A minibinder against the bacterial toxin HigB-2

Let's begin with an arginine on a strand of our target, the toxin HigB-2. Its backbone pairs with the second strand of a 92-residue minibinder, while its side chain forms a salt bridge to that same strand. Nearby, a target helix lays a methionine and a phenylalanine against the binder's sheet.

Here is the target: MIFIETSVFTREIKDLLPDEEYRMLQTAMMFRPDAGDIIRGGGGLRKIRWTLPGRGKRGALRVIYYWDPPETIYMLLPYKKTDQDDLTPEQLKFLRNMVKEWLI

And here is the starting binder: QLLPYDGAVGVIYYRRVRADEDDEPPDPDEELDEEATWYPYDEFDDRPLDFGPGAEAVVFGKARGRLRPVRSRDEEEVKRAAREFAAEVERQ

The two are predicted to dock like this:
């Protein structure tokens, strides 16, 4: 399984999860890369919520990603609900375009 | 990639949960999010799990240096698999 991160994702994930928890997120996505819901109008982008024991409801993380079968996951943007409710149309368009440029 | 608990057993749940936890009363029409959650085995065996409709788990651990996932939608099968992996670790 290949994980490709945006520069935004790489920077933000360090502030949101310890390395060990991020490796578990990657493990969960490796087992079920299609687990996240397809975002309406997202051009194949998916959203999954990542929650750890003891972090409670406040600690839930939302992860925007693209699953490119059979072996590549593009990690695009992590965020908490306390910071943001949903992606803006502008953010969604930006992330779609980034993925489009990476796909041949 | 190595597990956080070398020689440990873990469980990952994939389930649907409420999007707004703080302000929402129960609502049968509520849209749900897809969620993944991880538990180490020592918290899992004694913990009552919320296996709602459509929930699925992956139990995993190292057995003889190899990662072995077991995928199931049945809580009793998940707990049995977790105990089998834990027993394998103890035999080392």
């Amino acid at each position: 399984m290949i994980f490709i991160e945006t520069s935004v994702f790489t920077r933000e994930i360090k502030d949101l999860l310890p390395d060990e928890e991020y490796r578990m997120l990657q493990t969960a996505m490796m087992f079920r890369p299609d687990a996240g819901d397809i975002i309406r109008g997202g051009g194949g982008l998916r959203k999954i919520r990542w929650t750890l024991p003891g972090r409670g409801k406040r600690g839930a993380l939302r992860v925007i990603y693209y699953w490119d079968p059979p072996e590549t996951i593009y990690m695009l943007l992590p965020y908490k609900k306390t910071d943001q409710d949903d992606l803006t149309p502008e953010q969604l368009k930006f992330l779609r375009n980034m993925v489009k440029e990476w796909l041949i | 990639q190595l597990l956080p608990y070398d020689g440990a057993v873990g469980v990952i749940y994939y389930r649907r949960v409420r999007a707004d936890e703080d302000d929402e009363p129960p609502d049968p029409d509520e849209e749900l999010d897809e969620e993944a959650t991880w538990y180490p085995y020592d918290e899992f065996d004694d913990r009552p799990l919320d296996f709602g409709p459509g929930a699925e788990a992956v139990v995993f651990g190292k057995a003889r240096g190899r990662l072995r996932p077991v995928r199931s939608r049945d809580e009793e099968e998940v707990k049995r698999a977790a105990r089998e992996f834990a027993a394998e670790v103890e035999r080392q």

Every structure and effect I describe comes from comparing computed models of the interface, with nothing measured. Each mutant is built on the best design so far, the incumbent. Residues are the binder's unless I assign them to the target.

Mutant 1. The short version for E56A: binding is predicted to be worse. E56, on strand 3, forms a salt bridge with target R32, which alanine cannot do. The mutant has no reliable placement on the target, so blaming the lost charge is an inference.

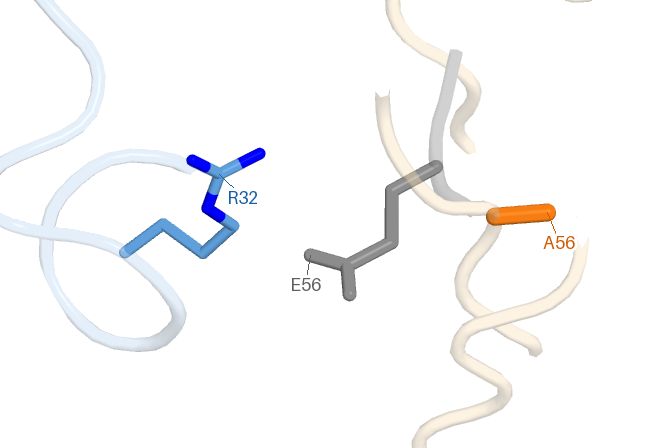
E56A near target R32, overlaid on the earlier pose, with the old side chain gray, the new one orange and the target blue. Here and below, any dashes link polar atoms that lie close in one sampled model; a bond that most other predictions lack is treated as absent in the text.

Mutant 2. R18W, modelled against the target, shows a large loss in affinity. Loop residue R18 hydrogen-bonds to target R49 through its backbone. Tryptophan could in principle do the same, and the new complex is uncertain, so the contacts leave this unexplained.

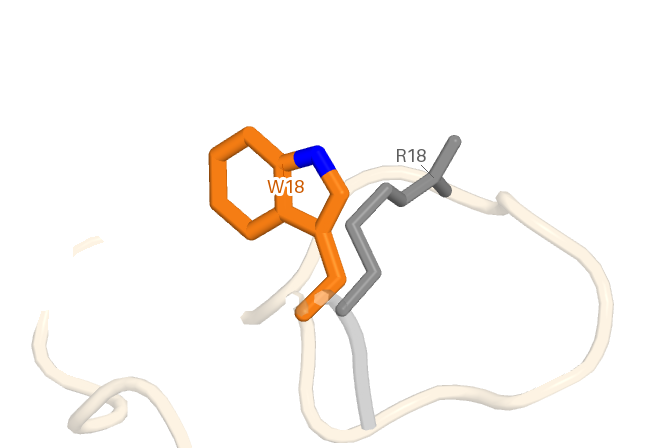
R18W, with no target residue near enough to draw.

Mutant 3. Versus the incumbent, Y14E+E34Y+A36P is predicted to be much the weaker binder. Y14 hydrogen-bonds to the backbone of target A28, while E34 and A36 pair with the target's strand. No trustworthy pose emerges. Proline lacks the amide hydrogen that pairing needs, making it a suspect, though the mutations aren't separated.

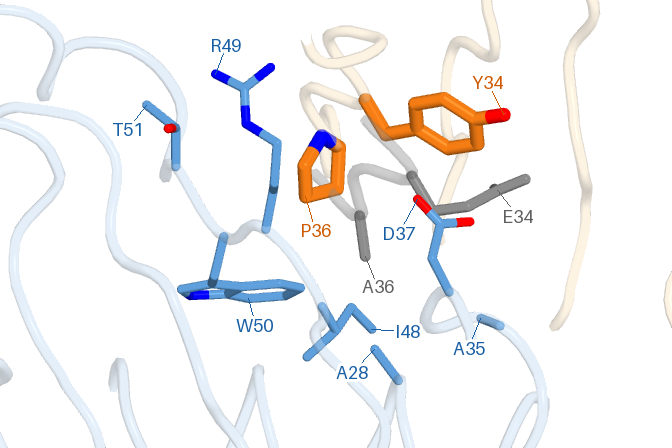
A36P and E34Y among target A35, D37, R49, W50 and T51.

Mutant 4. For D20I+E34K+E43G, predicted affinity seems far lower than the incumbent's. D20 and E43 only graze the target. E34 sits near target D37, where lysine might relieve repulsion, yet the mutant finds no convincing position. Perhaps removing three acids suits this arginine- and lysine-rich site poorly.

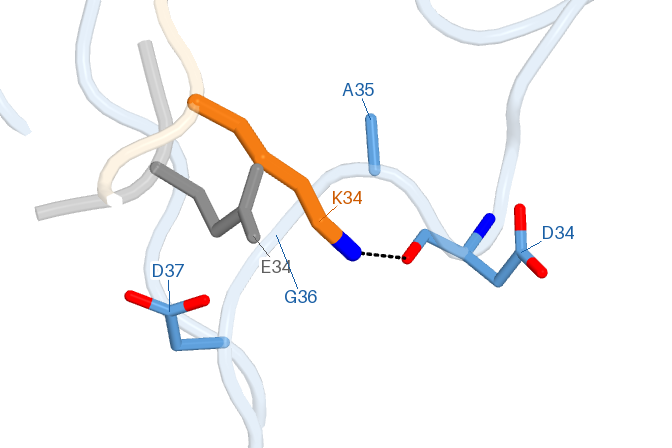
E34K beside target D34, A35, G36 and D37.

Mutant 5. In short, D33E is expected to bind better. On strand 2, aspartate scarcely reaches the target. Glutamate, one methylene longer, forms salt bridges with target K47, R49 and R62. The charge is unchanged, so reach is the likely reason. We carry D33E forward.

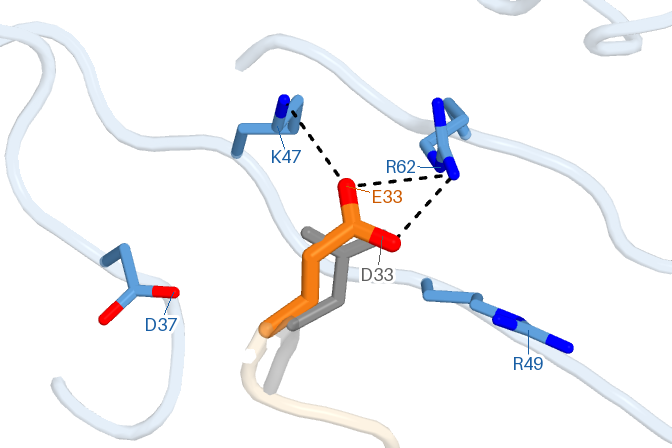
D33E with target D37, K47, R49 and R62.

Mutant 6. T37V, set against the target, gives a computed loss in affinity. This strand 2 threonine both touches and hydrogen-bonds to target T51. Valine has nearly the same shape and keeps the contact but loses the bond, suggesting that the hydroxyl matters.

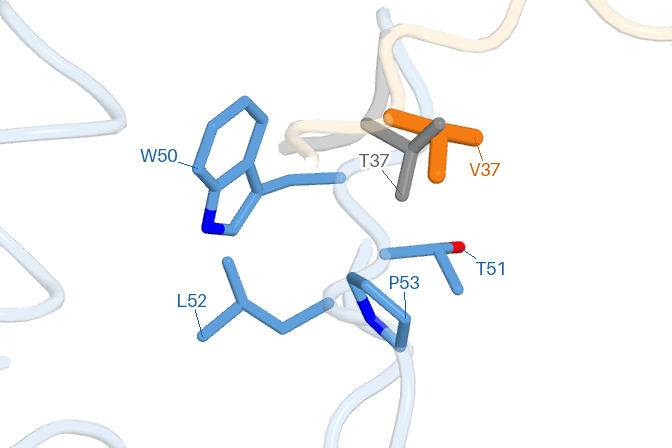
T37V beside target W50, T51, L52 and P53.

Mutant 7. Next to the incumbent, A36L+V58R is modelled as a far weaker binder. A36 lies against target W50, and V58 against target F31. Leucine may crowd the paired strands, and arginine brings charge to a hydrophobic patch. Without a dependable pose, either could be responsible.

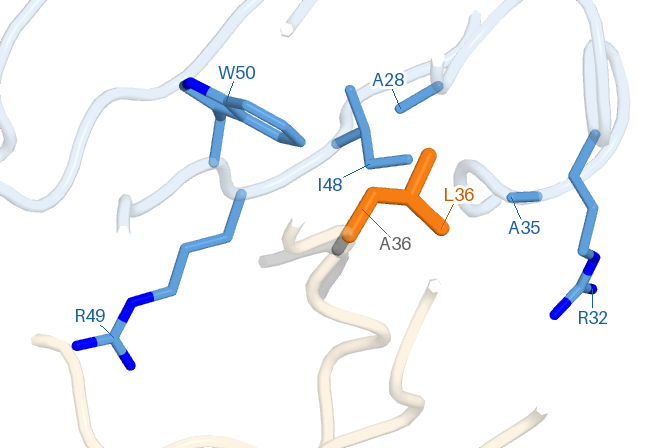
A36L amid target A28, I48, R49 and W50.

Mutant 8. The predicted affinity of Y5P+R47Y appears higher than the incumbent's. Loop residue Y5 touches target E20, M24 and T27; proline keeps only M24, but nearby L3 gains target F3, and W38 gains target E20 and E21. Y47 meets target P53, as arginine did. Proline may reshape the loop helpfully, though I can't divide the credit. Both mutations stay.

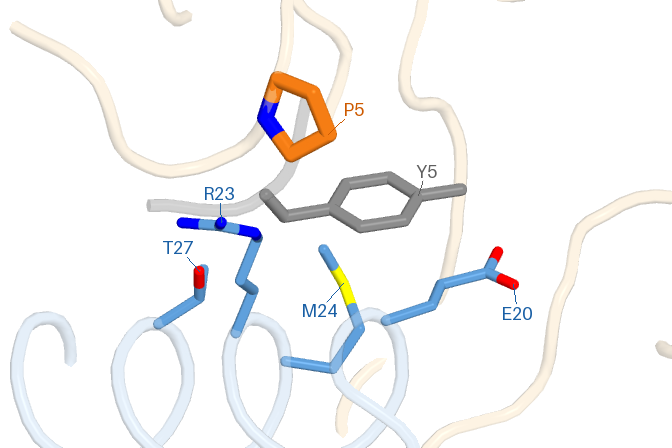
Y5P near target E20, R23, M24 and T27.

Mutant 9. Briefly, for Q1L+L3Y+Y47L, the prediction is worse binding. Position 1 makes no lasting contact either way. Tyrosine at position 3 trades target F3 and Q26 for target E20, while leucine at 47 lets go of target P53. Either loss of packing could matter.

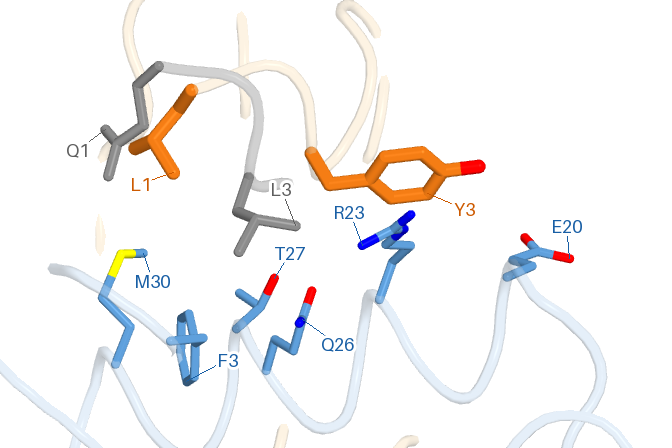
L3Y and Q1L with target F3, E20, R23 and Q26.

Mutant 10. P4F+E34Y+W38Q, assessed against the target, shows a large predicted drop in affinity. F4 adds target M30, but L3 loses its contacts, and Y34 gives up target D37. Glutamine at 38 loses much of tryptophan's packing, including target L52, and the backbone bond to target T51. The damage may well be shared.

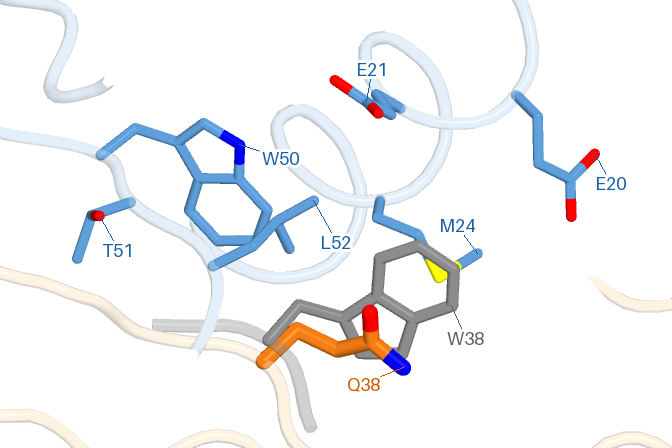
W38Q among target M24, W50, T51 and L52.

Mutant 11. Against the incumbent, L3T+P4Y+E34M is expected to be the weaker binder. Y4 gains a hydrogen bond to target T27, but T3 abandons leucine's contacts with target F3, R23 and Q26. M34 escapes the like charge of target D37, yet loses the backbone bond to it. Apparently the gains don't cover the losses.

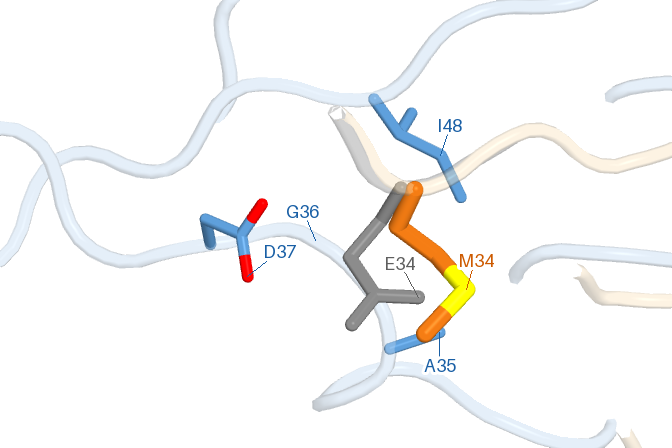
E34M beside target A35, G36, D37 and I48.

Mutant 12. With Y14Q+Y39F, computed affinity looks far lower. F39 still rests on target P53. On strand 1, however, glutamine replaces tyrosine's packing on target A28, R32 and A35, and its bond to that A28 backbone, with a hydrogen bond to target R32. That points toward position 14 without isolating it.

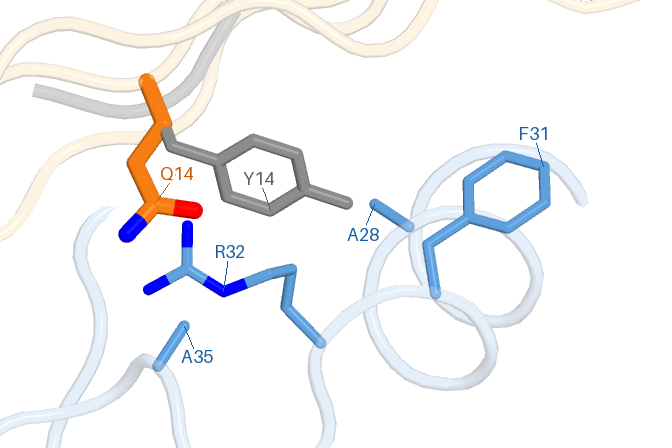
Y14Q with target A28, F31, R32 and A35.

Mutant 13. The quick answer for I12Y is worse predicted binding. This strand 1 isoleucine sits on target A28 and F31. Tyrosine adds target M24 and T27, but L3 loses target F3 and Q26, and P4 loses target T27. The larger ring seems to displace the binder's N-terminal loop.

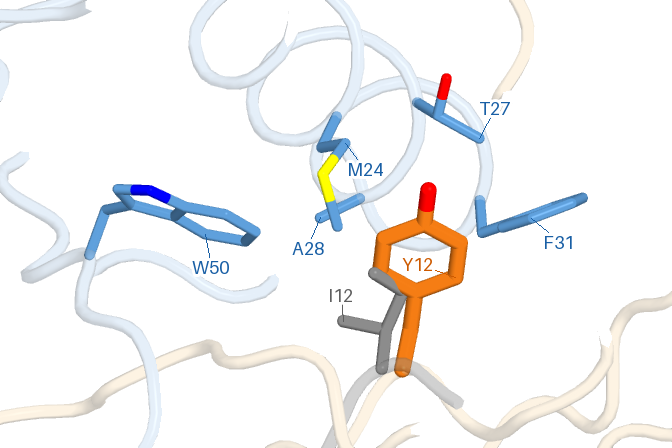
I12Y against target M24, T27, A28 and F31.

Mutant 14. Y39I+F44L+E56D, modelled with the target, gives a gain in affinity. D56 keeps the salt bridge to target R32 and now packs against it too. I39 stays on target P53, joined by E43, while L44 makes no persistent contact. A snugger fit in either place could explain this, and we keep all three mutations.

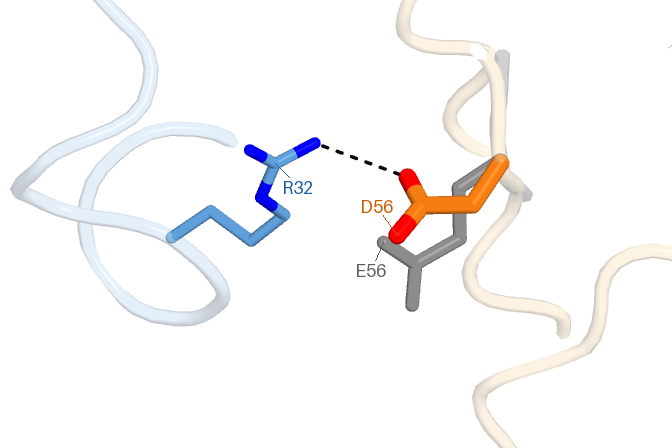
E56D beside target R32.

Mutant 15. Versus the incumbent, E33D+P40D is predicted to bind far more weakly. Shortening residue 33 removes its salt bridges to target K47, R49 and R62, mirroring mutant 5. Position 40 has no stable target contact, though replacing its proline could add an indirect cost.

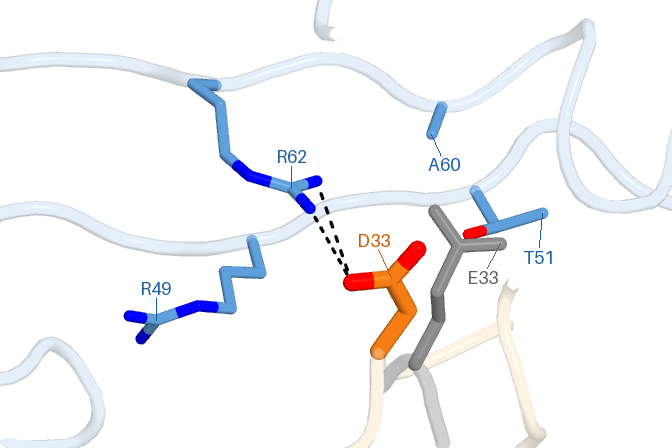
E33D near target R49 and R62, with the old binder overlaid on the new pose.

Mutant 16. Seemingly, E21Q+R71N has about the same predicted affinity as the incumbent. Q21 loses a salt bridge to target R49 and contact with target K57, but neighbouring D20 takes over both. N71 swaps a like-charge contact with target R32 for a hydrogen bond. The changes may balance out, and the incumbent stays.

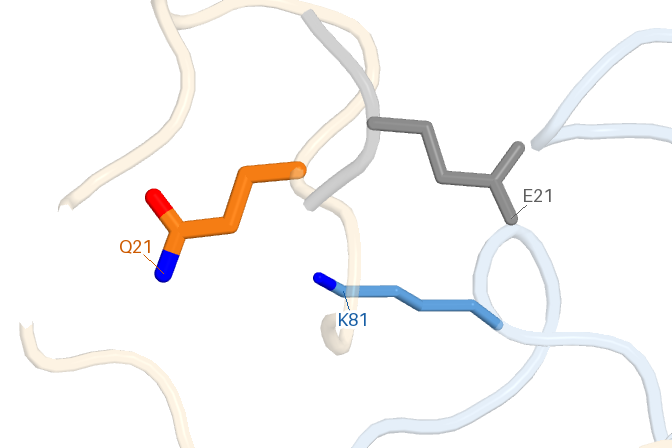
E21Q near target K81, with the old binder overlaid on the new pose.

Mutant 17. In a phrase, E34Y+W38Q means worse expected binding. Y34 keeps its strand pairing and hydrogen-bonds to target R32. Q38 again loses target L52 and the backbone bond to target T51, and I39 slips off target P53. Tryptophan may anchor this end of the strand, though it is never changed alone.

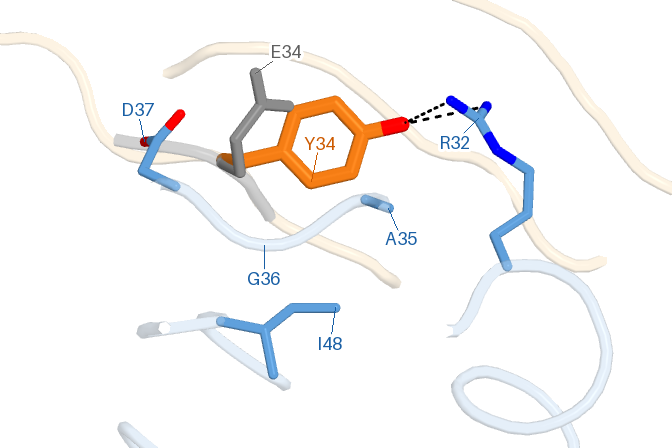
E34Y among target R32, A35, G36, D37 and I48.

The best design is therefore mutant 14, carrying Y5P+D33E+Y39I+F44L+R47Y+E56D, and it is predicted to bind far better than the start.

Here is its sequence: QLLPPDGAVGVIYYRRVRADEDDEPPDPDEELEEEATWIPYDELDDYPLDFGPGADAVVFGKARGRLRPVRSRDEEEVKRAAREFAAEVERQ

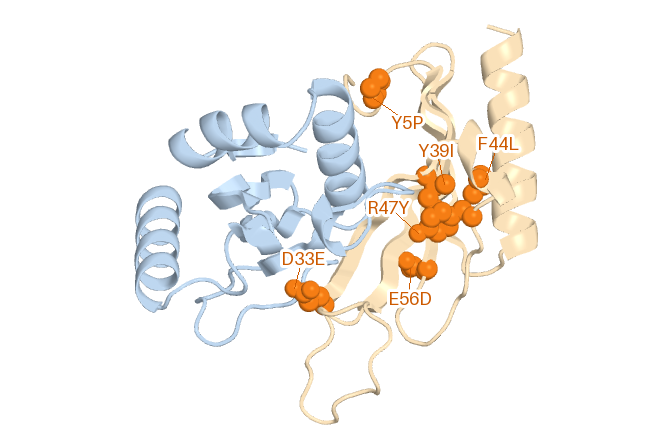
The final complex, with the target pale blue, the binder pale orange and side chains that differ from the start as orange spheres.

So what does this target want? The predictions favor a binder strand paired with target R49 and T51, with glutamate at 33 long enough to reach target K47, R49 and R62. Single mutations also support threonine at 37, arginine over tryptophan at 18, isoleucine over tyrosine at 12, and an acid at 56 facing target R32.

Less directly, the combined mutations favor leucine at 3, tyrosine at 14, glutamate at 34, a small residue at 36, tryptophan at 38, and nonpolar packing around target F31 and P53. The models argue against shortening residue 33, stripping away several acids, putting proline or bulk at 36, and bringing charge to 58.